Engineer: The target is an ABM domain-containing protein from Verrucomicrobiales: MADHSSVVSIHPYFKIHEGKLDEVKALLPEFVAKVEDEEAALYYNFTLNGDELFCREGYVGAAGALAHVENVGPELDLLFSLVEMTRMEIHGPAEELEKLREPFAALNPTWWNYQCGLTGQGE

The starting design is a 70-residue minibinder: QDFARYFESGDPQRVFLLNAYVRRNAERFSPEEIREMLRRLRRILRNASSPEVRRSIRSSIRRLERALRR

Predicted complex (target, then binder):
């Protein structure tokens, strides 16, 4: 049963460079394969709209989010050569987001403090 | 090795990945590796202008310096 009160979700918006769509699509399963070993990953789903890429991803707390970016570092490095990150949002409990301010500072995300939500469902 | 790519430039994406790499591995680096990383980070910091990028580089430096002293 996932603890929604501690969920940290990352909302990356990418524009795929001209001519790179097939390379991006080929890379996405590499991310998923790595995430399969992350105990703190709650959901992880890439979606496309033409040349715009998005990932619906959520983690158990800030620790889970940090473990993820550390785990997929090489894949992210390659991805950043194929796309431009046009927007980044991080959502979660304020106390968890404080732990992420410094690690994510360079990406300049907008921060969305958890207020309330549906709990205990989704099993 | 793979971490060398993270130390090549001060662009935001590389600095972000660098911070994550250092945080995960600081306690596992040898003193020789830490000294090399610090040398490269200080070079990147001298050339970085974005406050957010500079803050992230300094964070990595502080973490590595702490690890070297232990």
């Amino acid at each position: 049963m996932a603890d929604h009160s501690s969920v940290v979700s990352i909302h990356p918006y990418f524009k795929i460079h001209e001519g790179k769509l097939d390379e991006v699509k080929a890379l996405l399963p590499e991310f998923v394969a790595k995430v399969e070993d992350e105990e703190a990953a709650l959901y992880y789903n890439f979606t496309l709209n033409g040349d715009e890429l998005f990932c619906r991803e959520g983690y158990v707390g800030a620790a889970g989010a940090l473990a993820h970016v550390e785990n997929v570092g090489p894949e992210l490095d390659l991805l950043f050569s194929l796309v431009e990150m046009t927007r980044m949002e991080i959502h979660g409990p304020a106390e968890e987001l404080e732990k992420l301010r410094e690690p994510f500072a360079a990406l300049n995300p907008t921060w969305w403090n958890y207020q309330c939500g549906l709990t205990g469902q989704g099993e | 090795q793979d971490f060398a790519r993270y130390f090549e430039s001060g662009d935001p994406q590389r600095v972000f990945l660098l911070n994550a790499y250092v945080r995960r591995n600081a306690e596992r680096f040898s003193p020789e590796e830490i000294r090399e990383m610090l040398r490269r980070l200080r070079r990147i910091l001298r050339n970085a202008s974005s406050p957010e990028v500079r803050r992230s580089i300094r964070s990595s430096i502080r973490r590595l310096e702490r690890a070297l002293r232990r």

Where do they meet?

Analyst: On a largely helical face of the target. From binder helix 2, Phe16 rests against the target's Val69, Pro103, Phe104 and Leu107, and Leu17 against its Leu76, Asp77 and Phe80. Binder arginines pair with the target's acidic Glu70, Asp77 and Glu102. All structures and outcomes here are model predictions, untested by experiment.

Engineer: Does binding get better or worse with binder glutamate 52 to histidine plus arginine 63 to tyrosine?

Analyst: Better, by prediction, and this becomes the current lead. Both sit in helix 4. Glu52 only grazes the target's Ala105 and Ala106, whereas His52 lies against target Asn108 and hydrogen-bonds to it. Position 63 has no lasting contact either way. Binder Arg55 and Ser56 gain packing, while Ala20 loses some. Histidine looks the likelier contributor, but the substitutions are not tested separately.

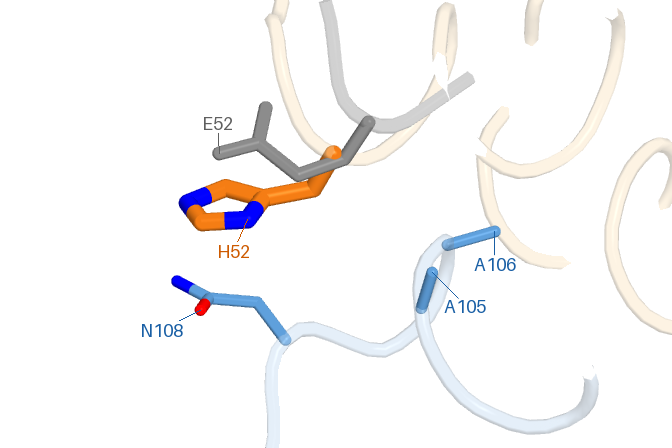
Glutamate 52 to histidine, with the old side chain gray, the new one orange, and target Ala105, Ala106 and Asn108 blue. Here and below, any dashes link polar atoms that lie close in one sampled model; only those that persist from model to model count as bonds in the text.

Engineer: Does binding rise after arginine 23 to isoleucine?

Analyst: No, it is predicted to fall. In the current lead, this helix 2 arginine forms a salt bridge with target Glu102 and leans on Pro103. Isoleucine keeps the proline contact but cannot pair with a charge. That loss may outweigh the contacts gained by binder Arg14 and Asn25, at least in this design.

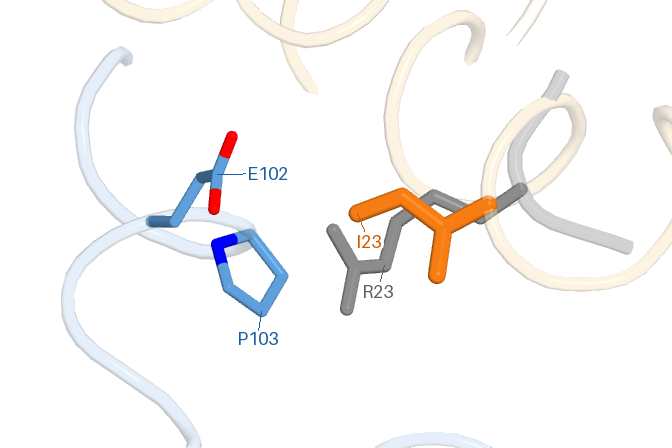
Arginine 23 to isoleucine, beside target Glu102 and Pro103.

Engineer: Is glutamine 13 to glutamate favourable?

Analyst: No, it is predicted to be strongly unfavourable. Gln13, in helix 2, rests on target Phe80, and the variant cannot be placed reliably. A negative charge may be unwelcome near this hydrophobic patch and the target's Asp77, but that is an inference.

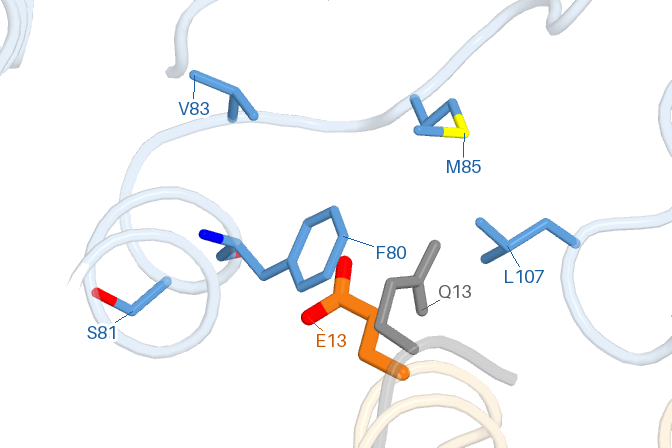
Glutamine 13 to glutamate, overlaid on the earlier pose near target Phe80, Met85 and Leu107.

Engineer: Is binding better or worse with aspartate 2 to isoleucine?

Analyst: Much worse, in the model. This loop aspartate has no stable partner, while isoleucine reaches target Pro74. Binder Ala20 gains contact with target Val69, but binder Phe16 and Arg55 lose the target's Pro103 and Arg101, respectively. The cost may come from a shifted pose more than from isoleucine itself.

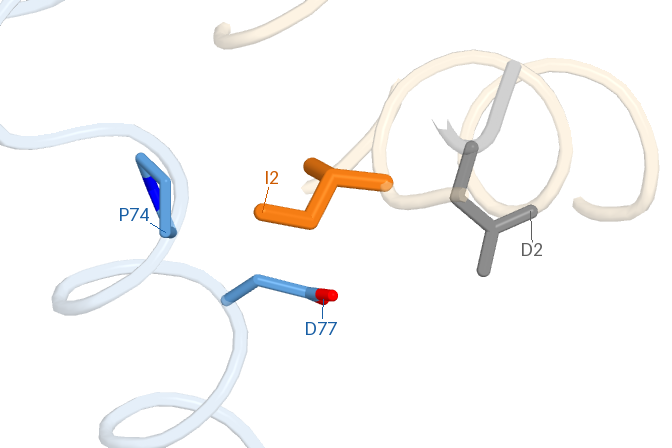
Aspartate 2 to isoleucine near target Pro74 and Asp77, with the old binder overlaid on the new pose.

Engineer: Does binding rise after alanine 20 to lysine?

Analyst: No, predicted binding falls sharply. Ala20, in helix 2, just brushes target Val69, and with lysine no dependable pose emerges. A long, charged side chain probably fits poorly against that nonpolar surface.

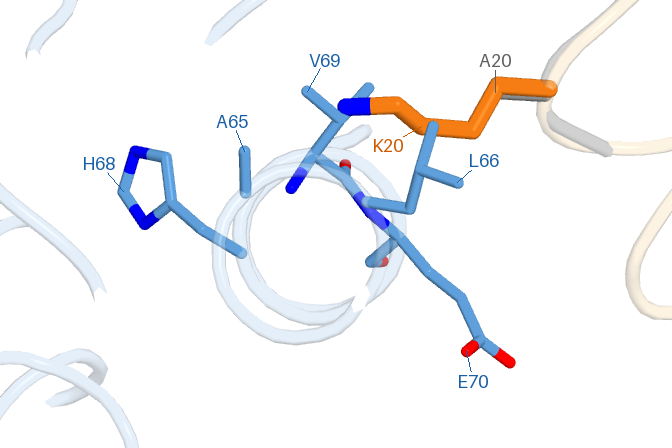
Alanine 20 to lysine, overlaid on the earlier pose near target Leu66, Val69 and Glu70.

Engineer: Is it favourable to combine aspartate 2 to isoleucine with glutamine 13 to glutamate?

Analyst: No, the prediction is unfavourable. Ile2 skims target Asp77, and Glu13 retains glutamine's contact with target Phe80, so glutamate can occupy this site. The contacts explain neither the decline nor why it is milder than with either substitution alone.

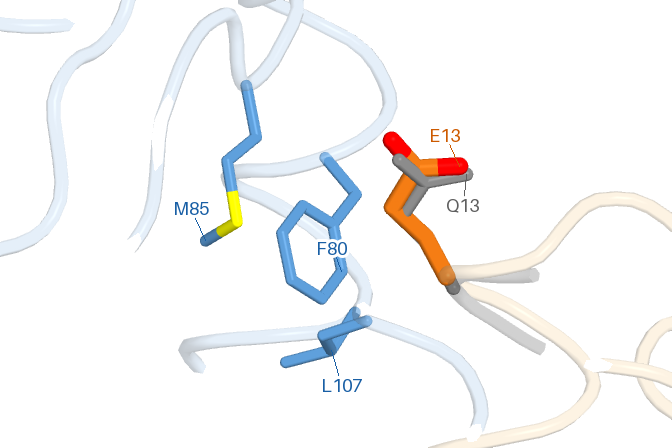
Glutamine 13 to glutamate, with target Phe80, Met85 and Leu107.

Engineer: Better or worse with alanine 20 to lysine plus arginine 55 to glutamate?

Analyst: Far worse, the model suggests. In the current lead, Arg55 of helix 4 lies against the target's Arg101 and Ala105, but this variant has no trustworthy placement. Lys20 alone already has that effect, so the step says little about Glu55.

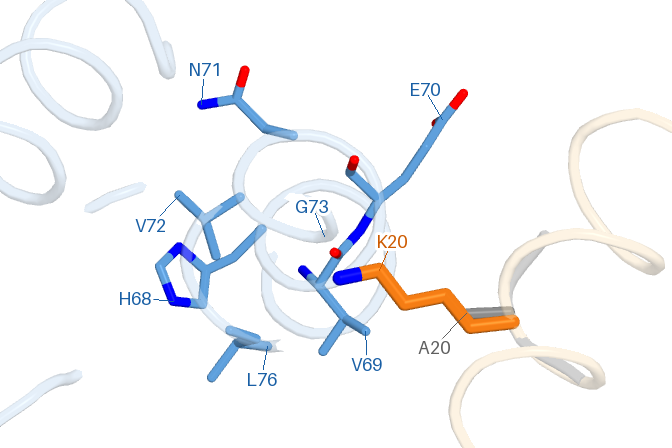
Alanine 20 to lysine, overlaid on the earlier pose near target Val69, Glu70 and Gly73.

Engineer: Does binding rise after arginine 55 to glutamine?

Analyst: No, it is expected to stay about flat, and the substitution is not kept. Glutamine holds on to target Ala105 and lets go of Arg101, which suggests that both the Arg101 contact and this positive charge are dispensable.

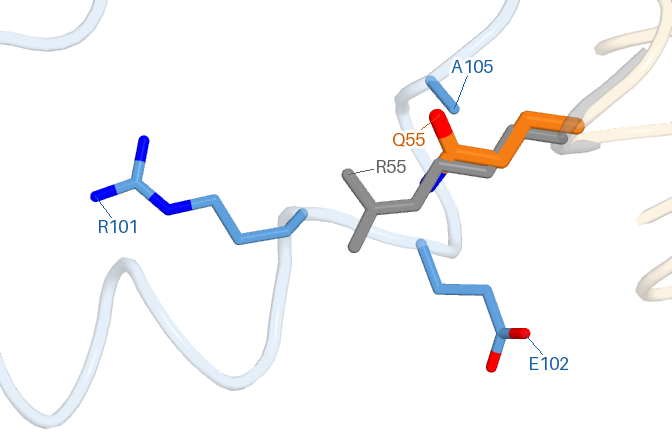
Arginine 55 to glutamine, with target Arg101, Glu102 and Ala105.

Engineer: Is arginine 24 to asparagine a favourable change?

Analyst: No, it is computed to be highly unfavourable. Arg24 extends from helix 2 to lie along target Glu70 and form a salt bridge with it. The variant's pose is uncertain. Asparagine is short and neutral, so it presumably cannot replace that anchor.

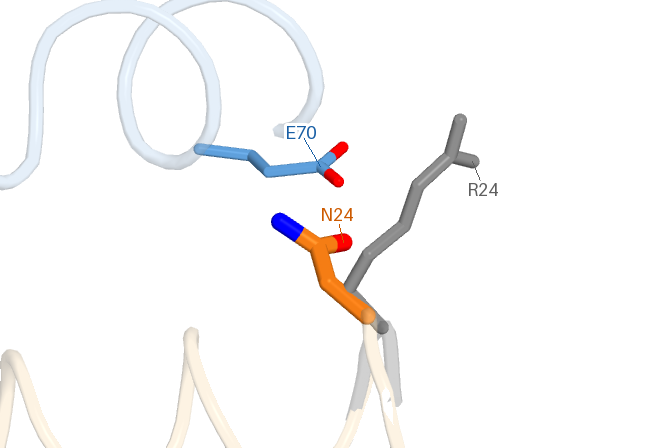
Arginine 24 to asparagine, overlaid on the earlier pose beside target Glu70.

Engineer: Does binding get better or worse with asparagine 19 to leucine and arginine 55 to glutamate?

Analyst: Much worse, by prediction. In helix 2, Leu19 settles on target Pro103, which asparagine hardly reaches, and binder Ser56 gains a hydrogen bond to the backbone of target Ala106. However, Glu55 keeps only target Ala105, and binder Arg23 loses its bridge to target Glu102. Since glutamine is tolerated at 55, repulsion from Glu102 is plausible, but neither substitution is isolated.

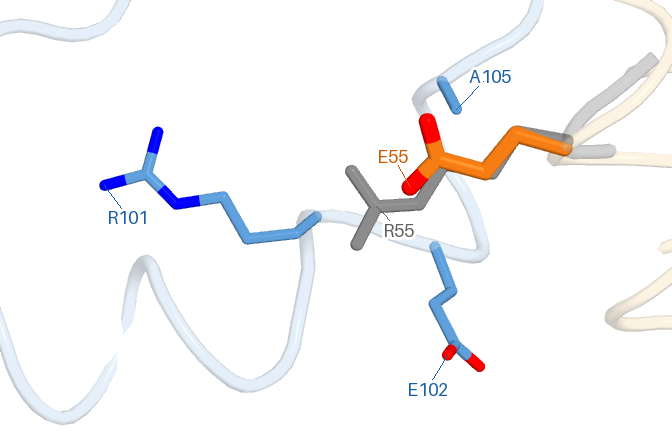
Arginine 55 to glutamate, with target Arg101, Glu102 and Ala105.

Engineer: Does binding rise after valine 15 to asparagine?

Analyst: No, modelled binding falls. Val15, in helix 2, sits against target Ala106, while asparagine makes only glancing contact. The bridge from binder Arg23 to target Glu102 also disappears. A polar amide is probably a poorer partner for alanine's methyl group.

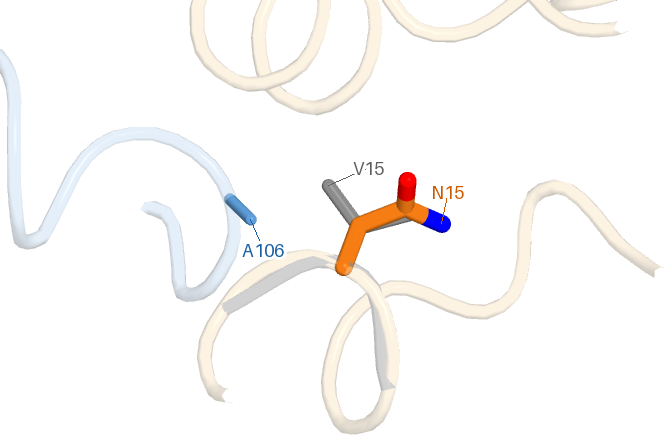
Valine 15 to asparagine, beside target Ala106.

Engineer: Is alanine 20 to valine favourable?

Analyst: Yes, it is predicted to be favourable, and it joins His52 and Tyr63 in the current lead. Where alanine scarcely reaches target Val69, valine nestles against Leu66, Val69 and Glu70. Binder Arg24 adds packing against the target's Leu66 and Ala67, and binder Arg14 hydrogen-bonds to the backbone of target Asp77. A compact hydrophobic group seems to fill space that alanine leaves open and lysine does not suit.

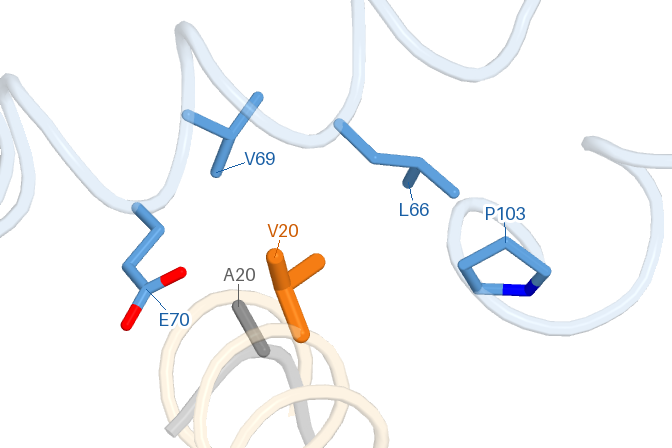
Alanine 20 to valine, with target Leu66, Val69, Glu70 and Pro103.

Engineer: Better or worse with glutamine 13 to glutamate plus serine 50 to asparagine?

Analyst: Far worse, in the prediction. Ser50 is a loop residue without a regular target contact, Gln13 rests on target Phe80, and the variant finds no convincing pose. Glu13 is the likelier cause given its earlier showing alone, though Asn50 may contribute.

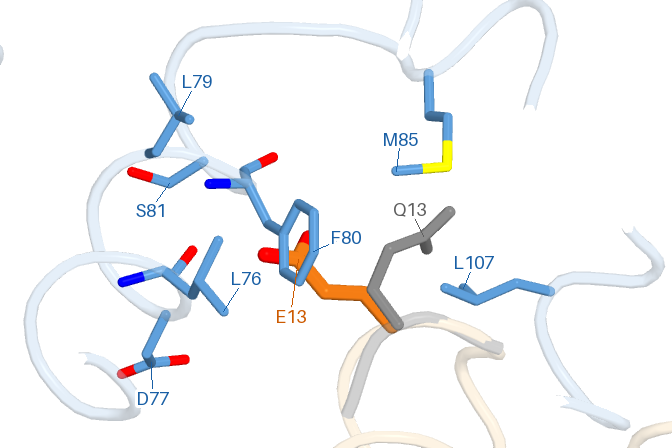
Glutamine 13 to glutamate, overlaid on the earlier pose near target Leu76, Asp77 and Phe80.

Engineer: Does binding rise after glutamate 8 to serine and arginine 66 to alanine?

Analyst: No, computed binding stays about level, so the current lead stands. These positions, in helices 1 and 4, have no persistent target contact before or after, which fits the lack of effect.

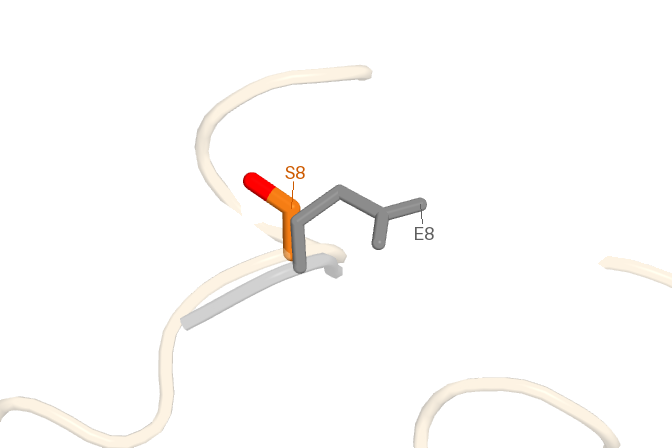
Glutamate 8 to serine, with no target residue close enough to draw.

Engineer: Is aspartate 2 to isoleucine favourable now that the binder carries Val20?

Analyst: It is predicted to be neutral, and is not adopted. Neither loop residue engages the target steadily here. The earlier large penalty thus seems to depend on the surrounding design.

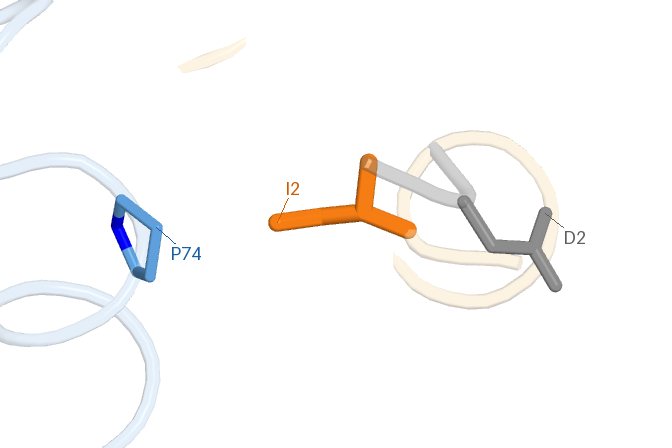
Aspartate 2 to isoleucine, with target Pro74.

Engineer: Better or worse with glutamine 1 to proline alongside aspartate 2 to isoleucine?

Analyst: Worse, according to the model. Neither loop position holds the target before or after, yet binder Phe16 loses target Pro103 and binder Arg55 loses target Ala105. As Ile2 alone is neutral here, proline or the pairing is implicated, by a route the contacts do not reveal.

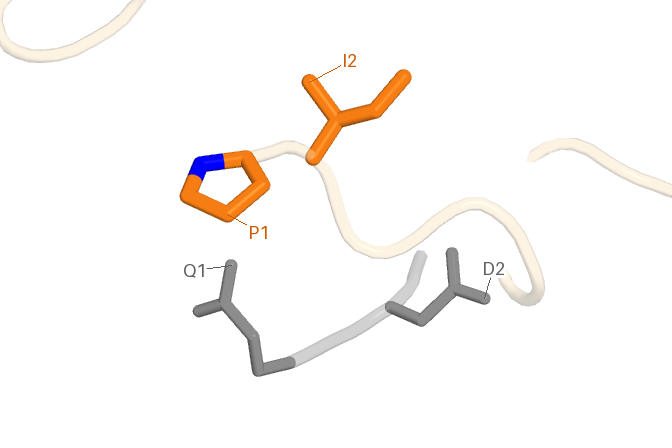
Glutamine 1 to proline and aspartate 2 to isoleucine, with the old binder overlaid on the new pose and no target residue near enough to draw.

Engineer: Does binding rise after arginine 23 to isoleucine in the current lead?

Analyst: No, it is predicted to stay roughly flat, and arginine is retained. Isoleucine again keeps target Pro103 and gives up the Glu102 bridge, while binder Arg14 and Val20 lose some contact. This time binder Tyr63 hydrogen-bonds to target Glu102, which may offset a loss that hurts in the earlier design.

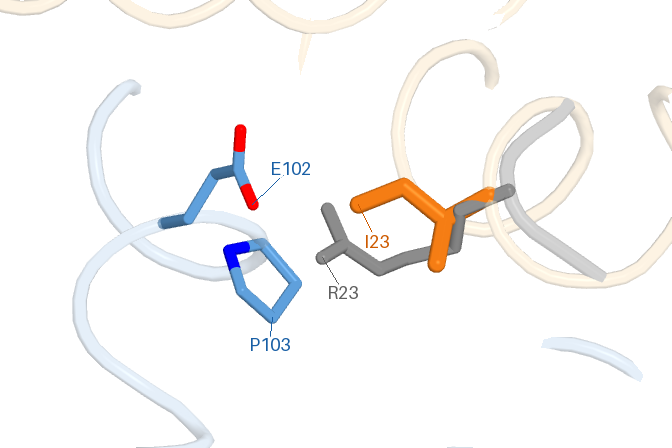
Arginine 23 to isoleucine, next to target Glu102 and Pro103.

Engineer: Which design comes out best overall?

Analyst: The one carrying His52, Tyr63 and Val20, predicted to bind far better than the start and with a confidently modelled interface: QDFARYFESGDPQRVFLLNVYVRRNAERFSPEEIREMLRRLRRILRNASSPHVRRSIRSSIRYLERALRR

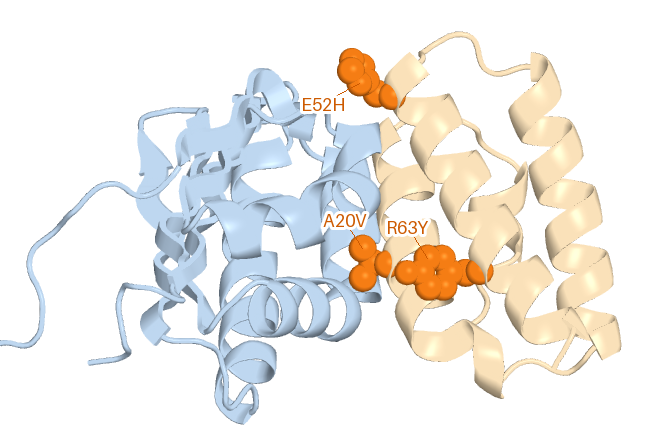
The final complex, with the target pale blue, the binder pale orange and the side chains that differ from the start as orange spheres.

Engineer: What does this target want from a binder?

Analyst: The predictions favour a hydrophobic centre on helix 2, with Phe16 and Leu17 flanked by compact nonpolar residues at 15 and 20, and neutral Gln13 against target Phe80. Around it, binder arginines meet the target's acids: Arg5 and Arg14 at Asp77, Arg24 at Glu70, and Arg23 and Arg62 at Glu102. Arg24 appears important, while Arg23 is replaceable in some settings. The other three arginines, Phe16 and Leu17 are never varied, so their roles rest on contacts alone. On helix 4, the favoured design has His52, introduced with Tyr63, hydrogen-bonding to target Asn108, and position 55 tolerates glutamine.

The predictions argue against glutamate at 13, lysine at 20, asparagine at 15 or 24 and, less certainly, an acid at 55. The substitutions tried at the binder's N-terminus bring no predicted gain and can disturb contacts elsewhere.